The target is a Cro/Cl family transcriptional regulator from Enterobacterales: MLKRDLISHFGTATAAAKALGVSKSTVSLWKEIVPWQYALLAEKQTDGALTFDSKSYDKTNESAA

The starting antibody Fv, numbered sequentially along each chain (H: for heavy, L: for light, with target residues unprefixed), is: VH: QVQLVQSGAEVKKPGASVKVSCKAFGYTFTEATIHWVRQAPGQGLEWVGWILINNDFTNYAQKFQGRVTMTRDTSISTAYMELSRLRSDDTAVYYCARSPDNSYYTHYFDYWGQGTMVTVSS VL: DIQMTQSPSSVSASVGDRVTIACRASQSIRNSLNWYQQRPGKAPQLLIYAASSLQSGVPSRFSGSGSGTDFTLTINSLQPEDFATYYCQQNRPGTFTFGGGTKLEIK

The two are predicted to dock like this:
């Protein structure tokens, strides 16, 4: 799930953060993709209008330490 | 250092409930996911579910839907698993395990609790 | 749900041997597979993530390979501390499934 698609669905980063139960600053710190747990939550919150694609989450090189 | 410390062993009768605790040390508790995994005596590992600590979002294995509840208290850095309507085949060691949520692409359990033995007998 | 089939269920080997353990997924999980080691009476420990990536502190005699449905854990030059049970785990759909385990015993 792309972060831009999440934000576009809810209209603003603030609205997206509220829907996911997190702060706007939390959403701002995410990279290009929504973390997989929040992608699953977003799919549930939107009744599938946003979809979780497990293929986007099979890489290993994006550890923040 | 990262450490997960679980509550002590429990003995329960069929039909009762059990609540196991998992206290986290050495990292920011809200920045990770806690998984629960059980192991019956002499048997393999069975994933029960996970809880996203930051916002309390849960995902349970289908087998446990309706019998398991995972919660957390961020003020004491503690996760909980409650299993209801216990049967003898719920006898197992229950582990909590951490997965960091900064792993966007791949998920693994990097630190495990010591396990909590739950015995269900009449 | 994705089922994970591990083989063999047990293997006897000697120190210095090369051991290969197989894991098969019921559908493609690409590289979303982890390997864990569990010594008797201990919690499991992560060995390998993303099919082939070694966890920090894991000896280089451990290696993982495969993608899609068929995966292999290889232990080169078996050491006494490697006698344990090994589990594969899939993580693809936001749920997790373990294989049945492979017990590695000293011959």
């Amino acid at each position: 799930m792309l972060k831009r698609d999440l934000i576009s669905h809810f209209g603003t980063a603030t609205a997206a953060a509220k829907a996911l139960g997190v702060s706007k600053s939390t959403v701002s710190l995410w990279k290009e993709i929504v973390p997989w747990q929040y992608a699953l939550l977003a799919e549930k919150q939107t009744d599938g209008a946003l979809t979780f694609d497990s293929k986007s989450y099979d890489k290993t090189n994006e550890s923040a330490a | 250092q990262v450490q997960l410390v679980q509550s002590g062993a429990e003995v329960k009768k069929p039909g009762a409930s059990v609540k196991v605790s998992c206290k986290a040390f050495g990292y920011t508790f809200t920045e990770a996911t806690i998984h629960w995994v059980r192991q019956a005596p002499g048997q393999g590992l069975e994933w029960v579910g996970w809880i996203l600590i930051n916002n309390d979002f849960t995902n349970y294995a289908q087998k446990f839907q309706g019998r398991v509840t995972m919660t957390r208290d961020t003020s004491i850095s503690t996760a909980y698993m409650e299993l209801s309507r216990l049967r003898s085949d719920d006898t197992a060691v229950y582990y909590c395990a951490r997965s960091p949520d900064n792993s966007y692409y791949t998920h693994y359990f990097d630190y495990w609790g010591q396990g909590t033995m739950v015995t269900v007998s009449s | 749900d994705i089922q994970m089939t591990q083989s063999p269920s047990s293997v006897s080997a000697s120190v210095g041997d090369r051991v290969t353990i197989a894991c098969r997924a019921s559908q493609s999980i690409r590289n979303s597979l982890n390997w864990y080691q569990q010594r008797p009476g201990k919690a499991p420990q992560l060995l390998i993530y993303a099919a082939s990536s070694l966890q920090s502190g894991v000896p280089s005699r451990f290696s993982g390979s495969g993608s899609g449905t068929d995966f292999t854990l290889t232990i080169n030059s078996l050491q006494p501390e490697d006698f344990a049970t090994y589990y594969c785990q899939q993580n693809r759909p936001g749920t997790f499934t373990f294989g049945g385990g492979t017990k590695l015993e000293i011959k």

Every structure and effect described here comes from computational prediction rather than measurement.

## Design 1

Predicted affinity for the H:L52F+H:S103R+L:S32D variant goes down sharply. In the starting baseline, H:Leu52 rests against the target's Gln37 and Tyr38, while H:Ser103 grazes Trp36 and L:Ser32 grazes Asp58. The variant yields no reliable complex. Crowding by the larger side chains is one possibility, but there are no new contacts to check it against. The starting design remains the baseline.

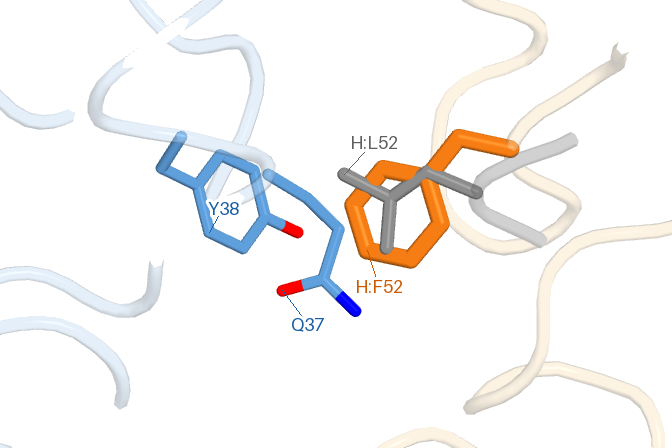
H:L52F beside target Gln37 and Tyr38, with the old side chain gray, the new one orange and target residues blue. The close-ups each come from a single predicted structure, whose polar contacts are dashed; the text follows the consensus of the predictions, so the two can differ.

## Design 2

Under L:S32G+L:Y49Q, predicted binding to the target is better. Glycine gives up the serine's faint contact with Asp58, and the framework residue L:Gln49 just reaches Lys59, where tyrosine made no lasting contact. L:Arg92 also loses its hydrogen bond to Ser54, so the contacts do not explain the gain. Both substitutions enter the baseline.

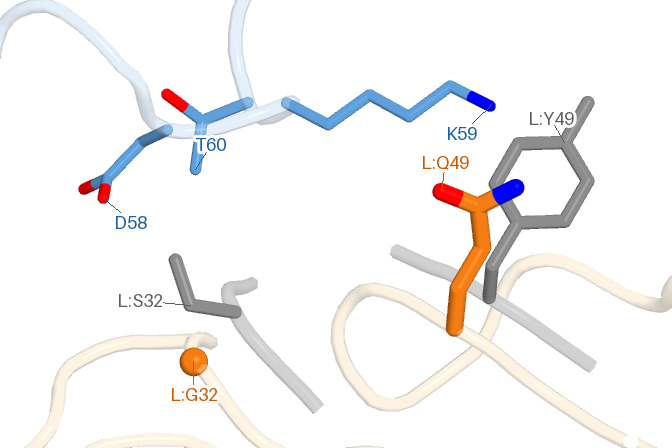
L:Y49Q and L:S32G near target Asp58, Lys59 and Thr60.

## Design 3

The modelled H:S103F+H:Y104R+L:A50L variant seems to bind far less strongly than the baseline. H:Tyr104 hydrogen-bonds to the Lys31 backbone and covers Ile33, Val34 and Pro35, whereas arginine only skims Pro35 and Gln37. A charged group plausibly suits this nonpolar patch poorly. However, L:Leu50 also loses alanine's contact with Lys59, H:Phe103 finds no partner, and the binder shifts on the target. The baseline stands.

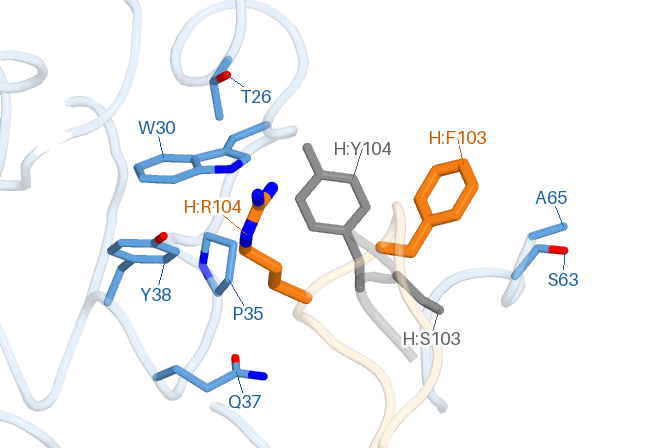
H:Y104R and H:S103F with target Trp30, Pro35, Gln37 and Tyr38, the old binder superimposed on the new pose.

## Design 4

Our model suggests that H:Y104I+L:N31T hinders recognition of the target. H:Ile104 lies against Ile33, Pro35 and Tyr57, but loses Val34, and its side chain cannot hydrogen-bond to the Lys31 backbone. L:Thr31 sits more firmly on Thr60 than asparagine does, apparently without compensating. Neither substitution is kept.

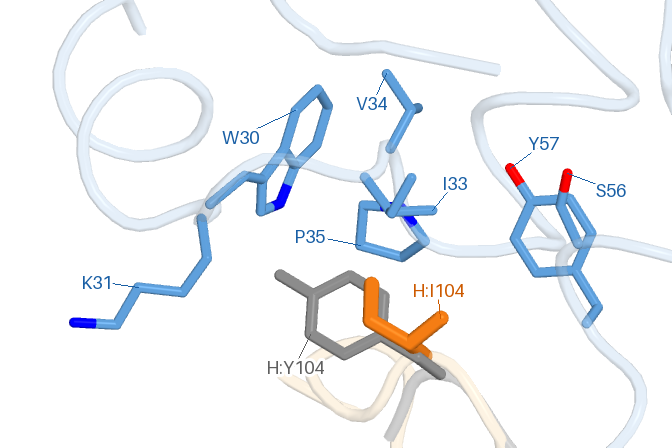
H:Y104I among target Lys31, Ile33, Val34, Pro35 and Tyr57.

## Design 5

With H:D101Y+L:A50G+L:S53P applied, binding is expected to be greatly reduced. H:Tyr101 adds packing against Gln37 and Tyr38, but L:Gly50 lacks the methyl group to meet Lys59, and L:Pro53 drops a faint contact with Glu62. Glycine and proline may also disturb the second light-chain loop, since one loosens a backbone and the other constrains it. The baseline is unchanged.

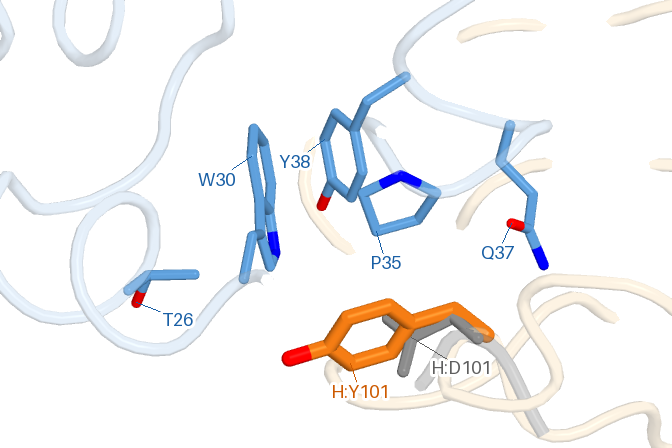
H:D101Y near target Pro35, Gln37 and Tyr38.

## Design 6

The H:N55A+H:Y105F+L:R92L variant, modelled in complex with the target, is seemingly a stronger binder. Without the hydroxyl, H:Phe105 keeps Tyr57 and exchanges Lys59 for Asn61, Glu62 and Ala65. H:Ala55 gives up a hydrogen bond to the Leu20 backbone and L:Leu92 a salt bridge to Asp58, while H:Asn54 gains a hydrogen bond to Thr26. Polar contacts compete with water, so the lost ones may have been worth little. All three substitutions join the baseline and share the credit.

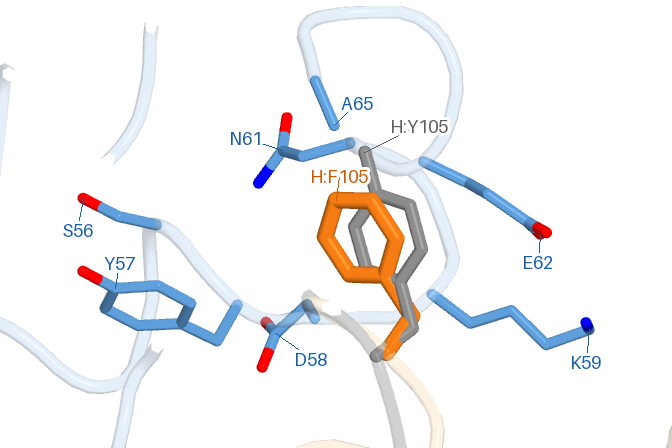
H:Y105F with target Tyr57, Lys59, Asn61, Glu62 and Ala65.

## Design 7

Predicted affinity for the H:W50Q+H:N54R+H:N102Y variant falls steeply. In the baseline, H:Trp50 leans on Trp36 and Leu40, H:Asn54 hydrogen-bonds to Thr26 and Tyr38, and H:Asn102 brushes Pro35. The variant cannot be placed with confidence and is dropped. Losing a broad ring and a compact hydrogen-bonding amide is a plausible cause, though the three effects cannot be separated.

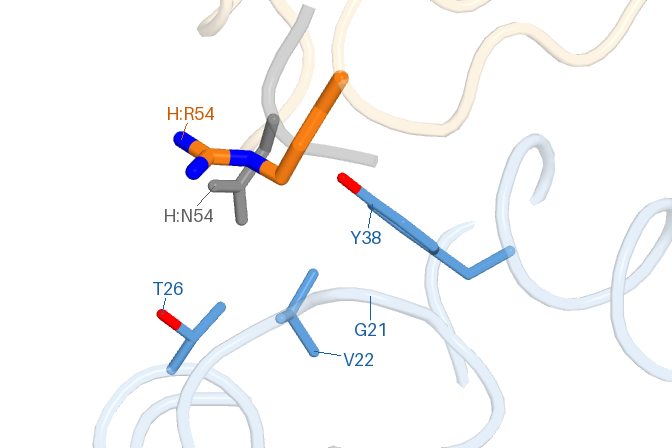
H:N54R near target Gly21, Val22, Thr26 and Tyr38.

## Design 8

Under H:F57W+H:F105V+L:R30Y, computed binding is much worse, and no dependable complex emerges. H:Phe57 normally fits against Leu40, Leu41 and Lys44, where tryptophan may be too large. Valine removes the ring that meets Tyr57. L:Arg30 contacts Lys55, hydrogen-bonds to Ser54 and forms a salt bridge with Asp58, which neutral tyrosine cannot do. The baseline stays.

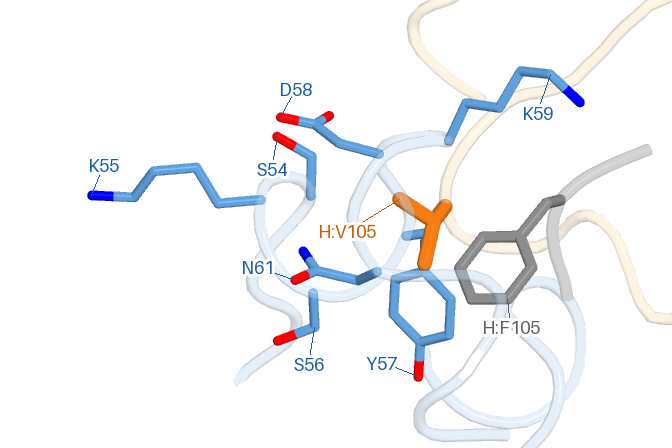
H:F105V, overlaid on the baseline pose, with target Tyr57, Lys59 and Asn61.

## Design 9

In the prediction, the H:D101N+H:F105Y+L:G94N variant seems to bind less strongly than the baseline. H:Asp101 hydrogen-bonds to Tyr38 in the current baseline, and asparagine, a weaker acceptor, loses that bond. H:Tyr105 contacts Ile33, Tyr57 and Lys59, and L:Asn94 settles against Leu40. Hydrogen bonds from H:His107 to the Tyr57 backbone and from L:Arg30 to Ser54 also disappear, so the cost may be spread widely. Nothing is carried forward.

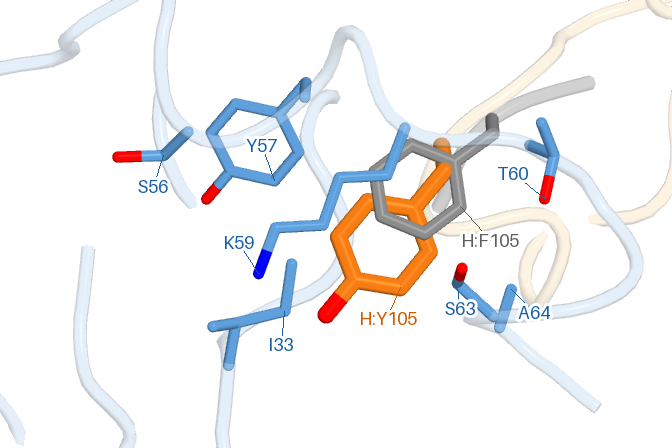
H:F105Y beside target Ile33, Tyr57 and Lys59.

## Design 10

Our model suggests that H:Y104W+H:F105H has little effect on recognition. H:Trp104 retains only the packing with Ile33, and H:His105 merely grazes Tyr57, Lys59 and Glu62. These sparser contacts do not explain the tie, though it hints that both positions tolerate other aromatic rings. The baseline is retained.

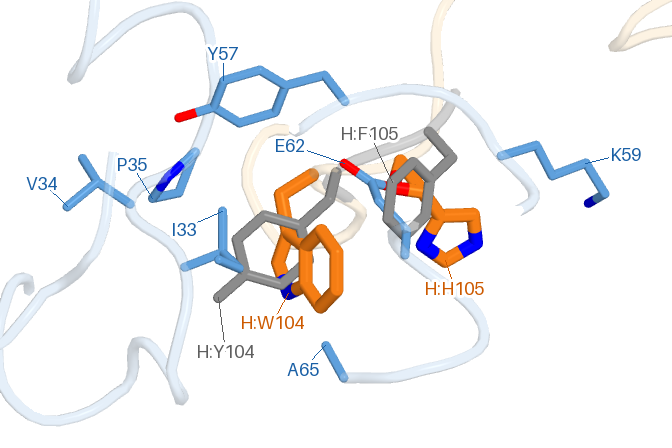
H:Y104W and H:F105H with target Ile33, Pro35, Tyr57 and Lys59.

## Design 11

With H:F57D+H:H107A+L:R30W applied, predicted binding is greatly reduced. H:Asp57 gains a salt bridge to Lys44 but loses Leu40, and places a charge beside nonpolar Leu41. H:Ala107 keeps Trp36 but loses the bond to the Tyr57 backbone. L:Trp30 hydrogen-bonds to Asp58 in place of arginine's salt bridge and leaves Ser54 and Lys55. The new bonds apparently cannot repay these losses, and the baseline holds.

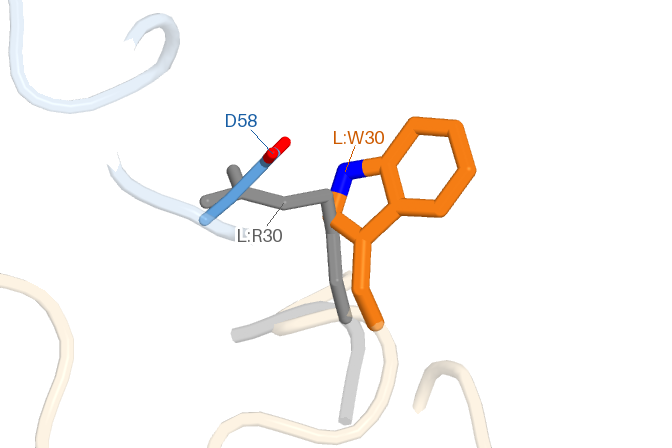
L:R30W at target Asp58, the old binder superimposed on the new pose.

## Design 12

The modelled H:W50I+H:F57E+L:G94D variant is seemingly a far weaker binder, with no trustworthy placement on the target. The original residues all face the largely hydrophobic surface around Trp36, Leu40 and Leu41. Removing two rings and adding two carboxylates, which are costly to strip of water, probably suits it badly. The variant is set aside.

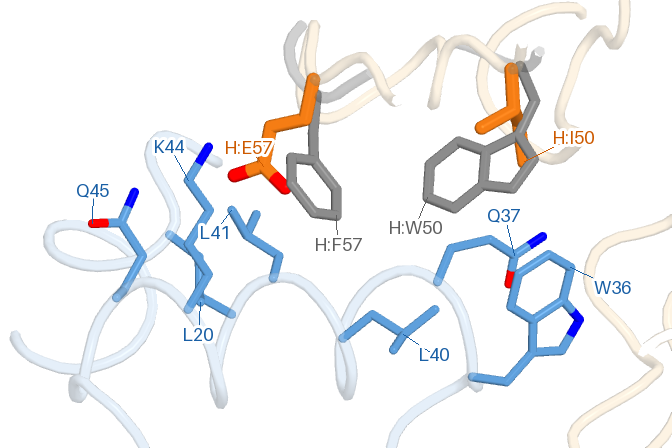
H:F57E and H:W50I, overlaid on the baseline pose, with target Trp36, Leu40, Leu41 and Lys44.

## Design 13

Predicted affinity for the H:L52G+L:R30L variant drops sharply, and its binding geometry is uncertain. Glycine deletes the side chain that meets Gln37 and Tyr38, while L:Leu30 can supply neither arginine's charge for Asp58 nor its hydrogen bond to Ser54. Either loss could be responsible, and neither substitution is adopted.

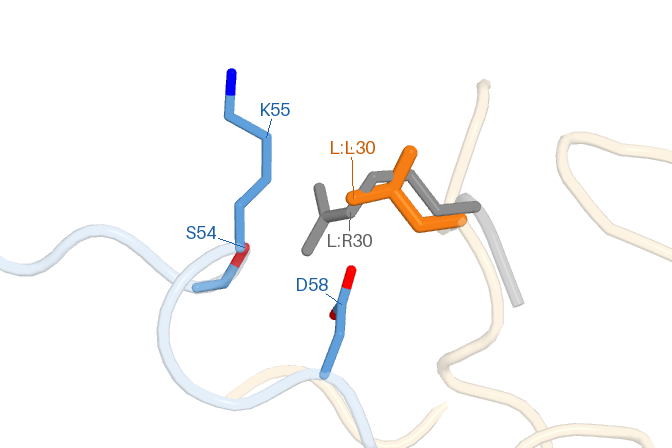
L:R30L, overlaid on the baseline pose, with target Ser54, Lys55 and Asp58.

## Design 14

Under H:N54I+H:F105S+H:H107Y, modelled binding is worse. H:Ile54 replaces hydrogen bonds to Thr26 and Tyr38 with packing against Val22 and Tyr38. Small H:Ser105 only skims the surface that phenylalanine covers, and H:Tyr107 keeps Trp36 without bonding to the Tyr57 backbone. The added nonpolar contact appears insufficient to offset this, so the baseline remains.

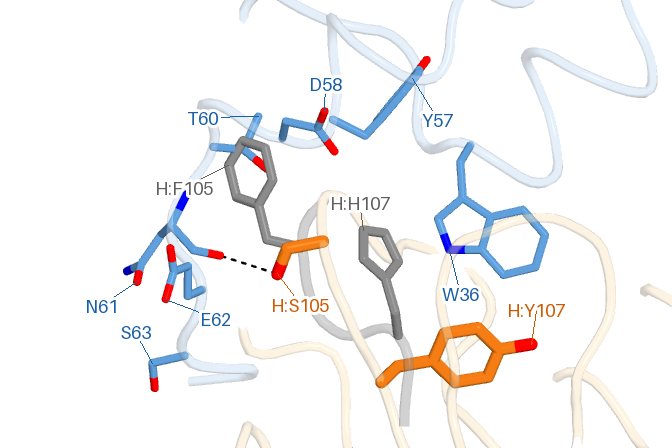
H:F105S and H:H107Y near target Trp36, Tyr57, Asn61 and Glu62.

## Design 15

The H:A55I+H:N102I+H:F105I variant is predicted to bind far less strongly than the baseline. H:Ile55 presses on Tyr38, while neighboring H:Asn54 loses its bond to Thr26. H:Ile102 has no lasting contact, and H:Ile105 leaves Tyr57 for Lys59 and Thr60, suggesting that a branched chain is a poor stand-in for a flat ring. All three are discarded.

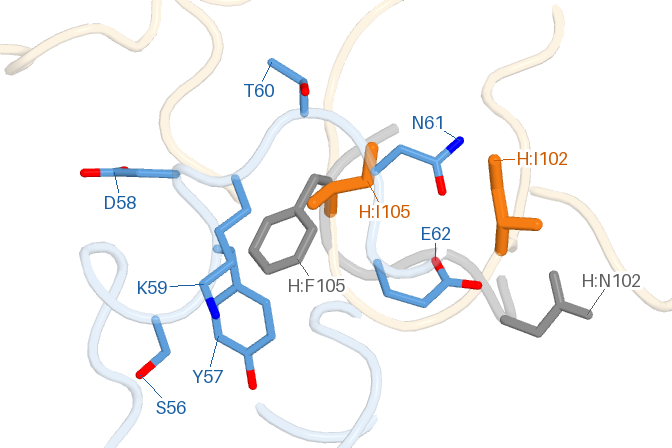
H:F105I and H:N102I with target Tyr57, Lys59 and Thr60.

## Design 16

Our model suggests that H:A55R+H:F57Y+H:T106A severely hinders recognition. H:Ala55 lies close to Leu20, Val22, Tyr38 and Leu41, H:Phe57 rests on Leu40 and Leu41, and H:Thr106 lightly touches Trp36. Added charge and a hydroxyl may be unwelcome among these leucines, but without a credible complex that is conjecture. The baseline is kept.

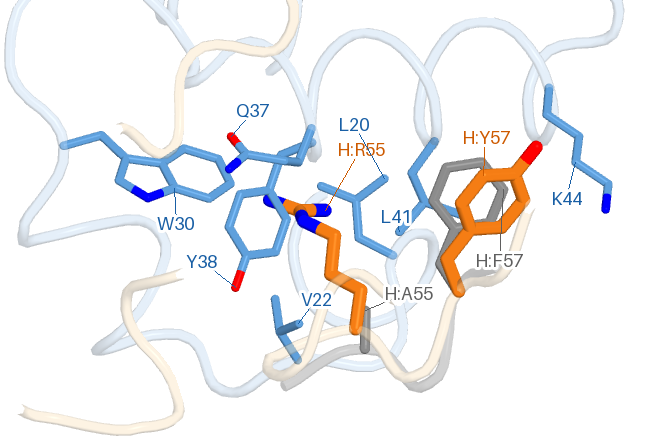
H:F57Y and H:A55R, overlaid on the baseline pose, with target Leu20, Val22, Tyr38 and Leu41.

## Design 17

With H:N102Y+H:H107R+L:G32S applied, binding is predicted to be enhanced. H:Tyr102 lays its ring against Trp30 and Pro35, where asparagine scarcely reaches Pro35. H:Arg107 preserves the Trp36 contact and the bond to the Tyr57 backbone, and its long side chain adds packing with Tyr57. The restored L:Ser32 grazes Asp58. Elsewhere, H:Asp101 gains a hydrogen bond to Gln37 and L:Asn31 one to the Lys59 backbone, although H:Phe57 and H:Phe105 shed some contacts.

All three substitutions enter the baseline, with none singled out. H:N102Y also appears in design 7, a reminder that a poor combination does not condemn each member.

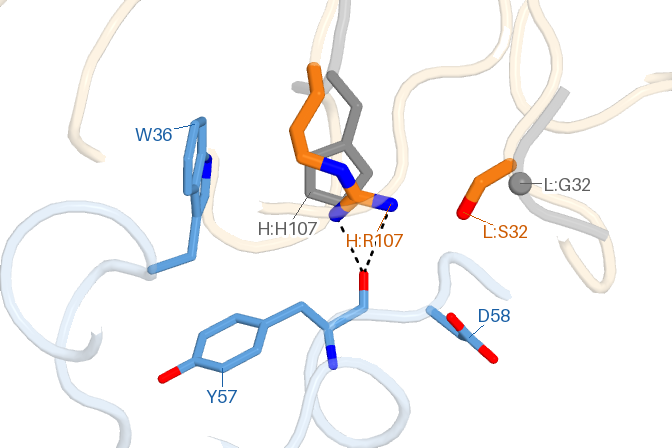
H:H107R and L:G32S with target Trp36, Tyr57 and Asp58.

## What the target asks of a binder

Design 17 is the best overall, with far better predicted binding than the start. It carries H:N55A+H:N102Y+H:Y105F+H:H107R+L:Y49Q+L:R92L.

Its sequence is: VH: QVQLVQSGAEVKKPGASVKVSCKAFGYTFTEATIHWVRQAPGQGLEWVGWILINADFTNYAQKFQGRVTMTRDTSISTAYMELSRLRSDDTAVYYCARSPDYSYFTRYFDYWGQGTMVTVSS VL: DIQMTQSPSSVSASVGDRVTIACRASQSIRNSLNWYQQRPGKAPQLLIQAASSLQSGVPSRFSGSGSGTDFTLTINSLQPEDFATYYCQQNLPGTFTFGGGTKLEIK

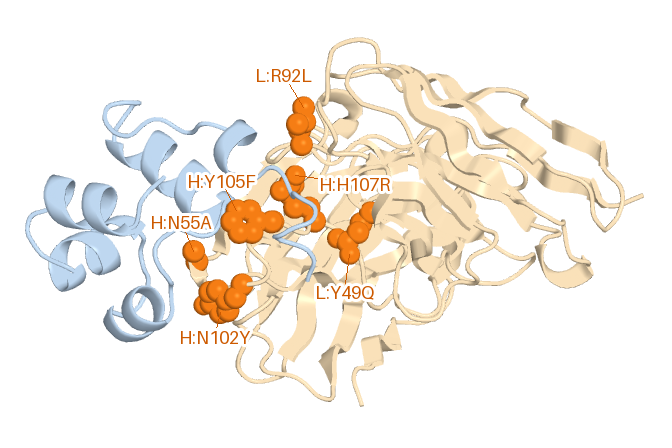
The final complex, with the target pale blue, the binder pale orange and side chains that differ from the start as orange spheres.

Because the substitutions come in groups, preferences at single positions are inferences. Along the target helix from Trp36 to Leu41, the predictions favor hydrophobic cover from H:Trp50, H:Leu52, H:Phe57, L:Pro93 and L:Phe96. Short polar side chains complement it: H:Thr33 and H:Asp101 bond to Gln37, and H:Asn54 to Thr26 and Tyr38.

They also favor aromatic rings at H:102 and H:104 for the stretch from Trp30 to Pro35, and at H:105 for Tyr57. H:107 does best with a side chain that both meets Trp36 and donates a hydrogen bond to the Tyr57 backbone. On the light chain, L:Arg30 supplies positive charge for Asp58, while L:Asn31, L:Gln49 and small L:Ala50 engage Lys59.

The predictions argue against placing charges on the leucine patch, replacing interface rings with nonaromatic side chains, and giving up the polar contacts of H:Asn54 or L:Arg30.